# A minibinder on the helical face of a STAS domain

The surface covered by this binder was a largely helical patch of leucine, isoleucine, phenylalanine and methionine side chains, bordered by serines, threonines and charged residues. It belongs to the sulfate transporter/antisigma-factor antagonist STAS protein of Pseudobacteroides.

Target sequence: MDRTNSSDIILITNTVHGNNLTICFSGYLVYQNSGLAKEKLNENYKDSDGYILDFSKVTRIDSTGFGLILNFMSKKPKNSPVVAVVCDEFIMELFKITKIDRLVPLCSSIDEALKLISK

Starting minibinder, 74 residues: MSIIKEIIEMLKKLIKLDFKNDNAEEYIEILEKDGVDSAVKYIKRKKKSPEGRAGAYGFLRDFYKNAIKIFKNQ

Modelled complex:
Amino acid sequence: MDRTNSSDIILITNTVHGNNLTICFSGYLVYQNSGLAKEKLNENYKDSDGYILDFSKVTRIDSTGFGLILNFMSKKPKNSPVVAVVCDEFIMELFKITKIDRLVPLCSSIDEALKLISK
Amino acid sequence: MSIIKEIIEMLKKLIKLDFKNDNAEEYIEILEKDGVDSAVKYIKRKKKSPEGRAGAYGFLRDFYKNAIKIFKNQ
């Protein structure tokens, strides 16, 4: 089993939960695909009352991936809250070590995100 | 801690994440002494070597700019 193009590819989709736009990330959020990831994020973005960034299917993230999150945070409507769903303990620890969790509240499920974002 | 100091701490952690095998302490020293632009220029110069990493220096400048904007809007 080798490293394939599918292992280097990011999939970004969106759906709606309540009044919130949920943006779902799957795969790798890394420098090797950062241009594609930014393009796909822009295609899935629209102004919303709130945002859930679902990283539950992300298996790798580096500083470029975190930079993409901050770029999103800098462009969203000023008063629209954002919550991130992170399930994997290693990925969660990366958010904490980098202090990105100081900018984006973390939780472990969509249900938890809906409760946190409505507060 | 000031907003700038907090952002510098975040940048140091991200540099350690990306460059843990090599040069991270050197880049962090320049970041602390001479600021983000100097660190970016230094990392860019090091890219001439086979051990260089494309893209990492672009992230630092963009992250710094975006973080300032986010903290100021909160």

Every structure and effect described here came from prediction, and none was measured.

Two binder helices formed the starting interface. On helix 1, Met10, Lys13, Leu14 and Leu17 covered the target around Phe66 and the stretch from Ile97 to Leu103. On helix 4, Phe59, Phe63, Asn66, Lys69 and Ile70 followed the target helix from Ser63 to Ser74. Each round made substitutions in the incumbent, the best binder up to that point.

## Round 1: Glu6Asp and Phe71Trp

With Glu6Asp and Phe71Trp in place, predicted binding fell. The shorter Asp6 on helix 1 kept the salt bridge to target Arg102, and the larger Trp71 on helix 4 still rested against target Leu103. Elsewhere, binder Arg53 reached target Tyr31, while binder Met10 lost target Ile100. Neither substitution could be blamed separately, and both were dropped.

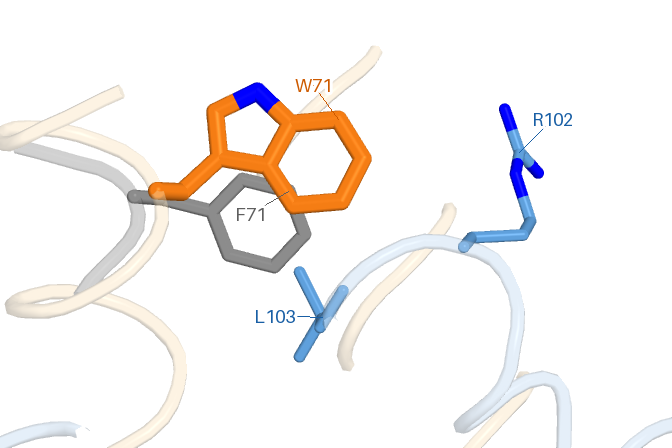
Phe71Trp near target Arg102 and Leu103, with the old side chain gray, the new one orange and target residues blue. These views use one predicted model apiece and draw its polar contacts as dashes; the discussion ignores those that don't recur across predictions.

## Round 2: Lys69Gly

Versus the incumbent, Lys69Gly was predicted to bind far worse. Lys69, on helix 4, had lain against target Ser74 and hydrogen-bonded to its backbone, whereas the variant could not be placed reliably. Glycine removes the whole side chain and favors helices poorly, and either effect could have mattered.

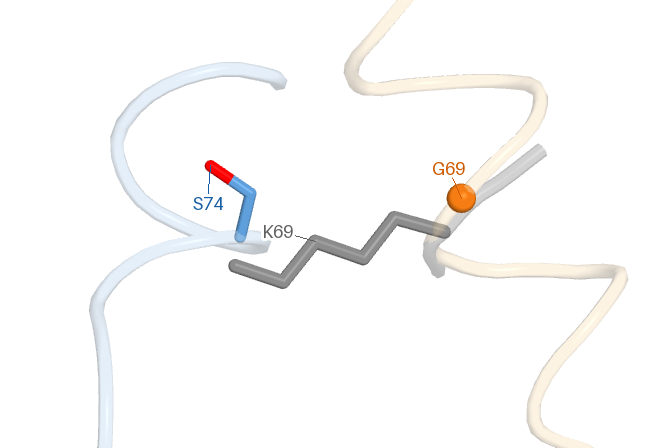
Lys69Gly beside target Ser74.

## Round 3: Glu6Gly

Glu6Gly was a large regression from the incumbent in modelled binding. It removed the helix 1 carboxylate that paired with target Arg102, and no dependable complex emerged. Aspartate had preserved that pairing, so the charge may be important, although glycine may also have loosened the helix.

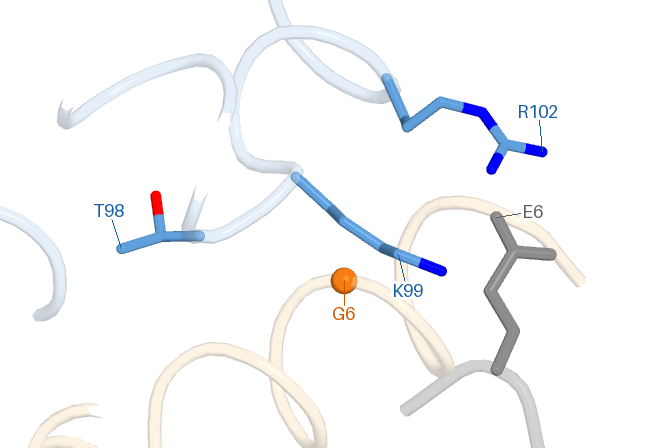
Glu6Gly, with the variant laid onto the earlier design's pose, near target Thr98, Lys99 and Arg102.

## Round 4: Ala67Gly

With Ala67Gly, computed binding weakened sharply. Ala67 had only grazed target Leu70, yet without its methyl group the binder's position became uncertain. So slight a contact hardly explains the loss; more plausibly, alanine steadied helix 4.

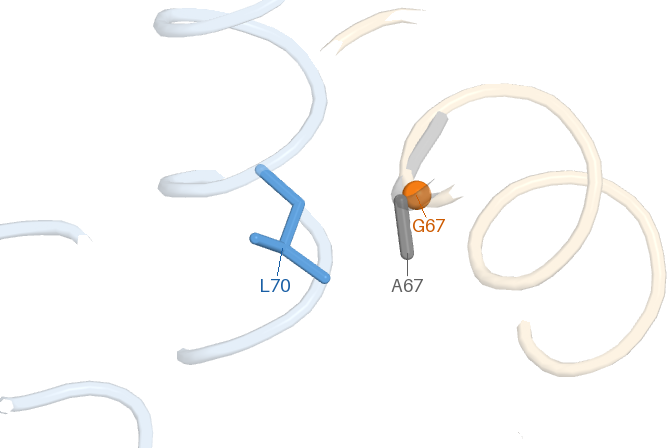
Ala67Gly beside target Leu70.

## Round 5: Asn66Glu

Carrying Asn66Glu, the binder formed a predicted interaction far weaker than the incumbent's. Asn66, on helix 4, had touched target Leu70 and hydrogen-bonded to target Ser74. The variant had no trustworthy placement, perhaps because glutamate brought extra length and a charge next to a leucine while giving up the amide's hydrogen-bond donor.

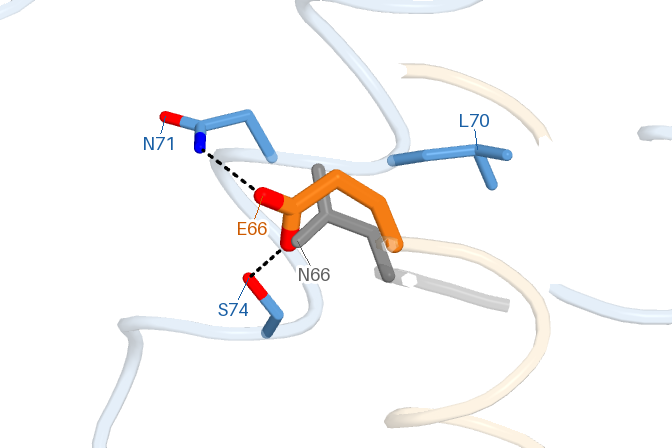
Asn66Glu with target Leu70, Asn71 and Ser74.

## Round 6: Met10Tyr and Lys69Asn

Met10Tyr and Lys69Asn together greatly lowered the expected affinity. Binder Met10 had nestled among target Lys99, Ile100 and Leu103, and binder Lys69 had reached the backbone of target Ser74. Tyrosine may have been too bulky, or asparagine too short, but the paired change and its uncertain geometry left that open.

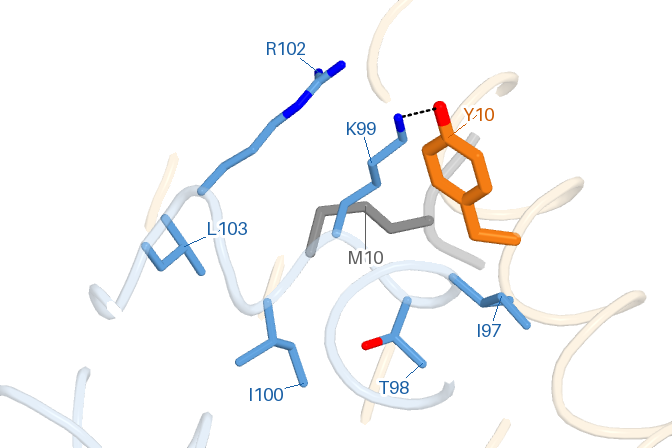
Met10Tyr among target residues including Lys99, Ile100 and Leu103.

## Round 7: Met10Ser

With Met10Ser in place, predicted binding fell steeply. The binder no longer settled into a clear orientation, and this time position 10 alone was responsible. A small, polar serine probably could not fill the space methionine had occupied against target Ile100 and Leu103.

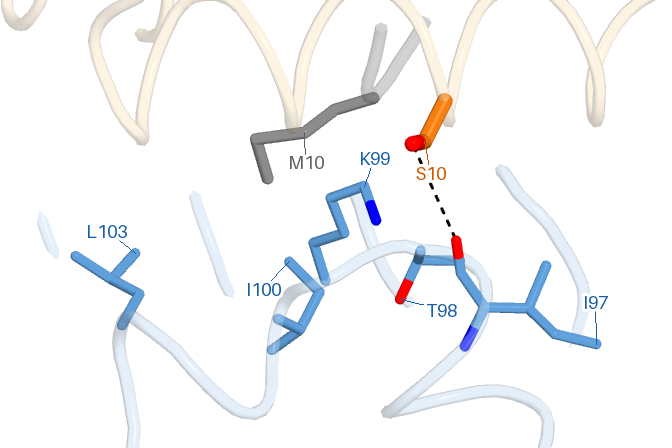
Met10Ser facing target Ile97, Thr98, Lys99, Ile100 and Leu103.

## Round 8: Met10Ser and Leu14Ala

Versus the incumbent, Met10Ser with Leu14Ala was predicted to bind far worse. Leu14, a turn along helix 1 from Met10, had contacted target Ser63, Phe66 and Thr98. Trimming both left no reliable complex, but Met10Ser had done that alone, so the cost of the alanine remained unknown.

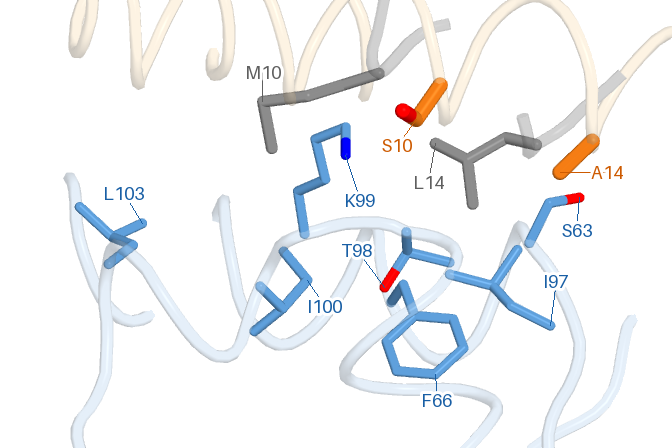
Met10Ser and Leu14Ala opposite target residues including Ser63, Phe66, Thr98 and Leu103.

## Round 9: Ala54Ile

Ala54Ile brought essentially no change in modelled binding. Ala54, on helix 4, had brushed target Tyr31, and isoleucine found no consistent partner on the target. The added hydrophobic bulk apparently went unused, and the starting design remained the incumbent.

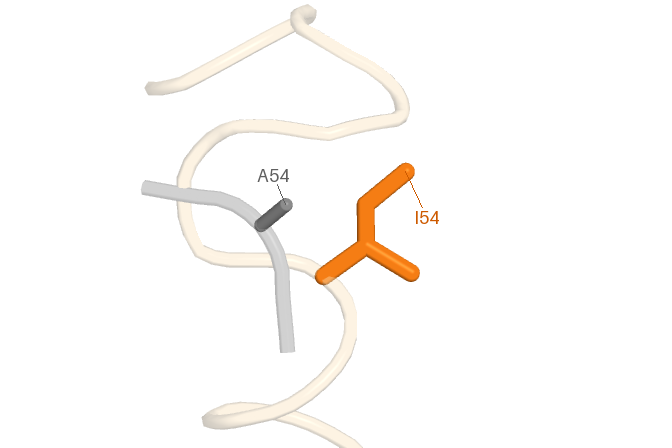
Ala54Ile, with no target residue close enough to be drawn.

## Round 10: Lys13Ala

With Lys13Ala, computed binding improved. Lys13, on helix 1, had lain across target Ile97 and Thr98, while alanine touched only Thr98, so added contact was not the explanation. Alanine may have stabilized the helix or relieved repulsion near target Lys99. This variant became the incumbent.

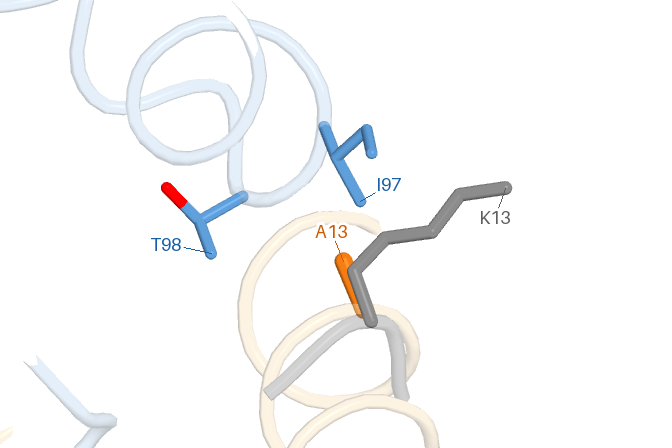
Lys13Ala beside target Ile97 and Thr98.

## Round 11: Leu14Ser

Carrying Leu14Ser, the binder formed a much weaker predicted interaction than the incumbent did. Serine lost leucine's contact with target Phe66 and only skimmed target Ser63 and Thr98, while binder Met10 lost target Ile100. Binder Ala13 and Ile70 picked up target Ile97 and Leu103, respectively, but that apparently could not replace leucine's nonpolar bulk.

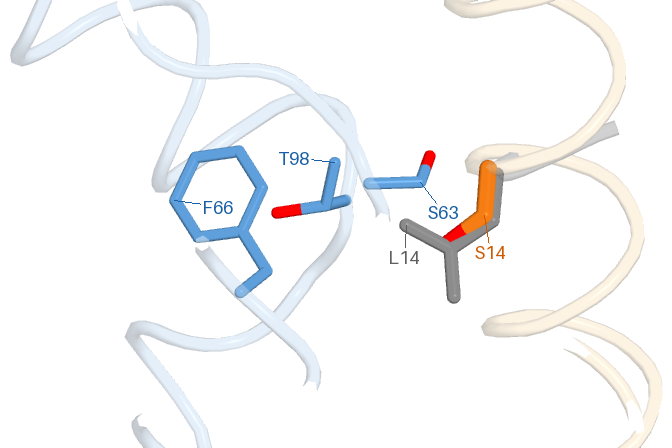
Leu14Ser facing target Ser63, Phe66 and Thr98.

## Round 12: Arg53Lys

Arg53Lys neither raised nor lowered the expected affinity appreciably. Lysine kept the positive charge on helix 4 and leaned on target Tyr31, as arginine did in the incumbent. Binder Met10 lost target Ile100 and binder Ala13 lost target Thr98, which suggested those contacts were dispensable. The substitution was not kept.

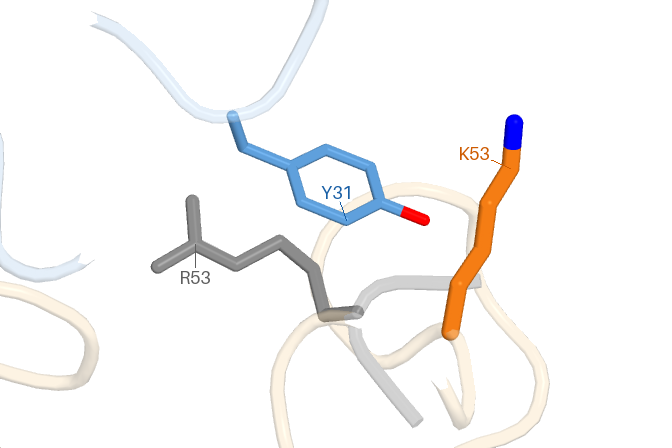
Arg53Lys beside target Tyr31.

## Round 13: Glu9Ser

With Glu9Ser in place, predicted binding stayed about level. Glu9, on helix 1, had rested against target Lys99 without forming a salt bridge, and serine kept the contact. The negative charge seemed to contribute little here, and the incumbent stood.

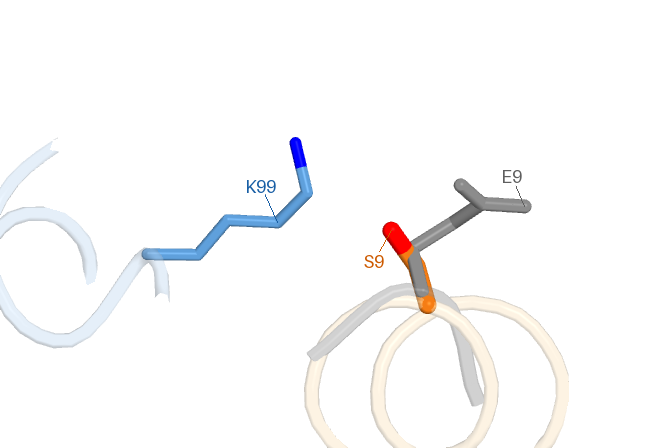
Glu9Ser beside target Lys99.

## Round 14: Met10Gly

Versus the incumbent, Met10Gly was predicted to bind far worse. Glycine left no side chain to meet target Lys99, Ile100 and Leu103, and the binder could not be positioned with confidence. As with serine, lost hydrophobic packing was the likely cause, perhaps compounded by a more flexible helix.

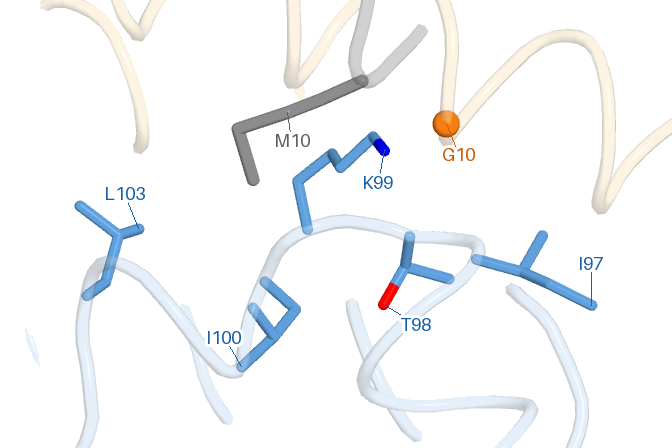
Met10Gly opposite target Ile97, Thr98, Lys99, Ile100 and Leu103.

## Round 15: Met10Phe and Asp18Glu

Met10Phe with Asp18Glu was a large regression in modelled binding. The pair altered both the methionine facing target Leu103 and the helix 1 aspartate that hydrogen-bonded to target Ser63, and no credible arrangement resulted. A rigid ring may fit poorly where flexible methionine did, although this round did not separate the two changes.

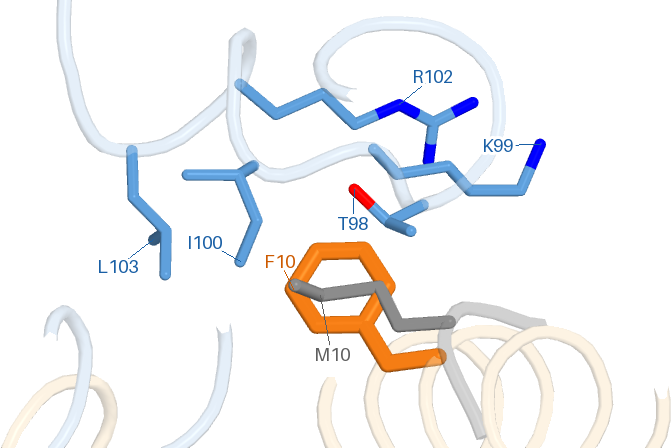
Met10Phe among target Thr98, Lys99, Ile100, Arg102 and Leu103.

## Round 16: Asp18Glu and Arg53Ile

With Asp18Glu and Arg53Ile, computed binding held roughly steady. Binder Glu18 kept the hydrogen bond to target Ser63 but sat near the like charge of target Asp62. Binder Ile53 took over arginine's contact with target Tyr31, and binder Met10 lost target Ile100.

The substitutions may each have been neutral or may have cancelled, and neither was carried forward here. Tolerance of Glu18 did make phenylalanine the likelier culprit in the previous round.

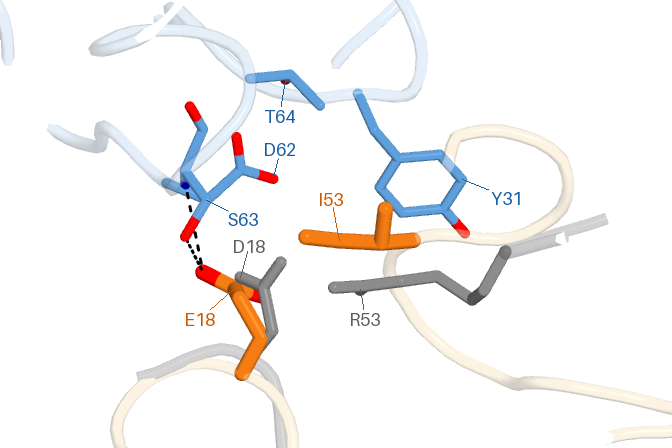
Asp18Glu and Arg53Ile with target Tyr31, Asp62, Ser63 and Thr64.

## Round 17: Ile70Val

Carrying Ile70Val, the binder formed a stronger predicted interaction than the incumbent did. Valine retained isoleucine's contacts with target Leu70, Met73 and Ser74 and added target Leu103. Since the smaller side chain gained a neighbor, helix 4 may have seated more snugly on this hydrophobic patch. Ile70Val joined Lys13Ala in the incumbent.

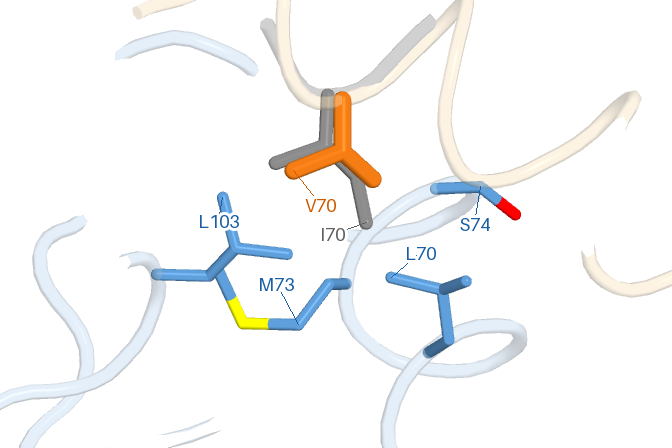
Ile70Val against target Leu70, Met73, Ser74 and Leu103.

## Round 18: Met10Gln

Met10Gln greatly lowered the expected affinity relative to the incumbent. Glutamine still touched target Lys99 but lost target Ile100 and Leu103. Because it approaches methionine in length and flexibility, the result suggested that reach was not enough and that the site favored a nonpolar tip.

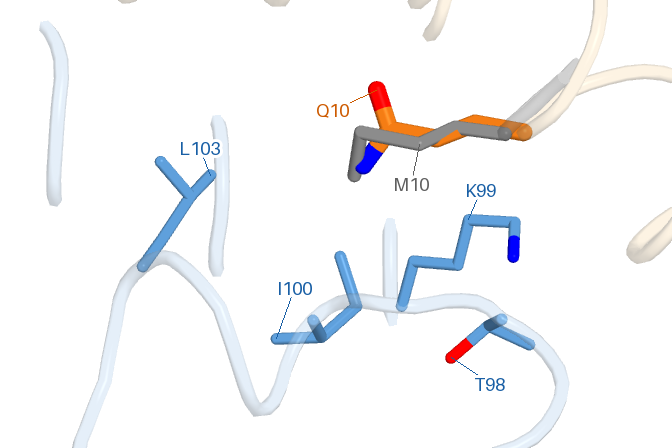
Met10Gln facing target Thr98, Lys99, Ile100 and Leu103.

## Round 19: Lys47Asn and Arg53Ile

With Lys47Asn and Arg53Ile in place, predicted binding rose substantially. In the incumbent, Arg53 had made no persistent target contact, whereas Ile53 sat against target Tyr31, Asp62 and Thr64. Binder position 47, in a loop, had no regular partner on the target before or after. On helix 1, Glu9, Leu14 and Leu17 lost their respective contacts with target Lys99, Phe66 and Asp62.

A compact hydrophobe against the tyrosine ring was an attractive explanation. However, Arg53Ile was never tried alone and had brought no gain alongside Asp18Glu, and Asn47 could have acted indirectly through the loop. The credit went to the pair, and both were kept.

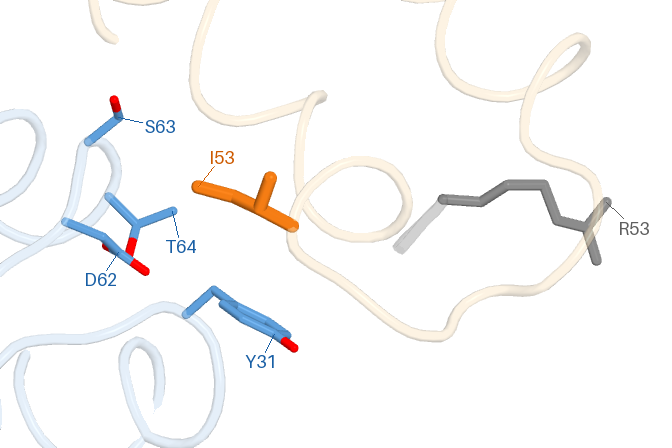
Arg53Ile, with the old binder laid onto the new pose, near target Tyr31, Asp62, Ser63 and Thr64.

## The final design: Lys13Ala, Lys47Asn, Arg53Ile and Ile70Val

The best design carried these four substitutions. Its interface was modelled with confidence, and it was predicted to bind far better than the starting design.

Final sequence: MSIIKEIIEMLKALIKLDFKNDNAEEYIEILEKDGVDSAVKYIKRKNKSPEGIAGAYGFLRDFYKNAIKVFKNQ

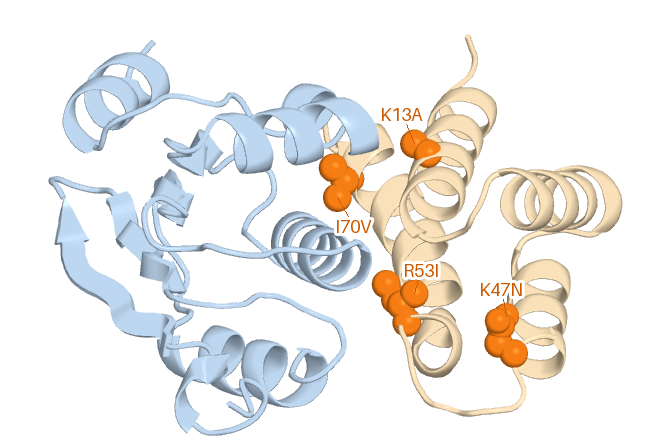
The whole final complex, with the target pale blue, the binder pale orange and side chains that differ from the start as orange spheres.

## What this target wants from a binder

On helix 1, the predictions favored flexible, nonpolar methionine at position 10, against target Lys99 and Leu103, and leucine at 14, against target Ser63 and Thr98. Alanine was preferred to lysine at 13, and an acidic residue at 18 supplied a hydrogen bond to target Ser63.

On helix 4, they favored valine at 70 on the patch formed by target Leu70, Met73 and Leu103, with binder Asn66 and Lys69 hydrogen-bonding to target Ser74. Isoleucine at 53, beside target Tyr31, was favored in company with asparagine at loop position 47. Binder Phe59, Phe63 and Phe71 provided aromatic packing, although none was varied alone.

The predictions argued against small, polar or aromatic residues at binder position 10, with the aromatics tested only in pairs, and against serine at 14 or glutamate at 66. They also disfavored glycine at every helical position tried (6, 10, 67 and 69), even where the original side chain hardly met the target.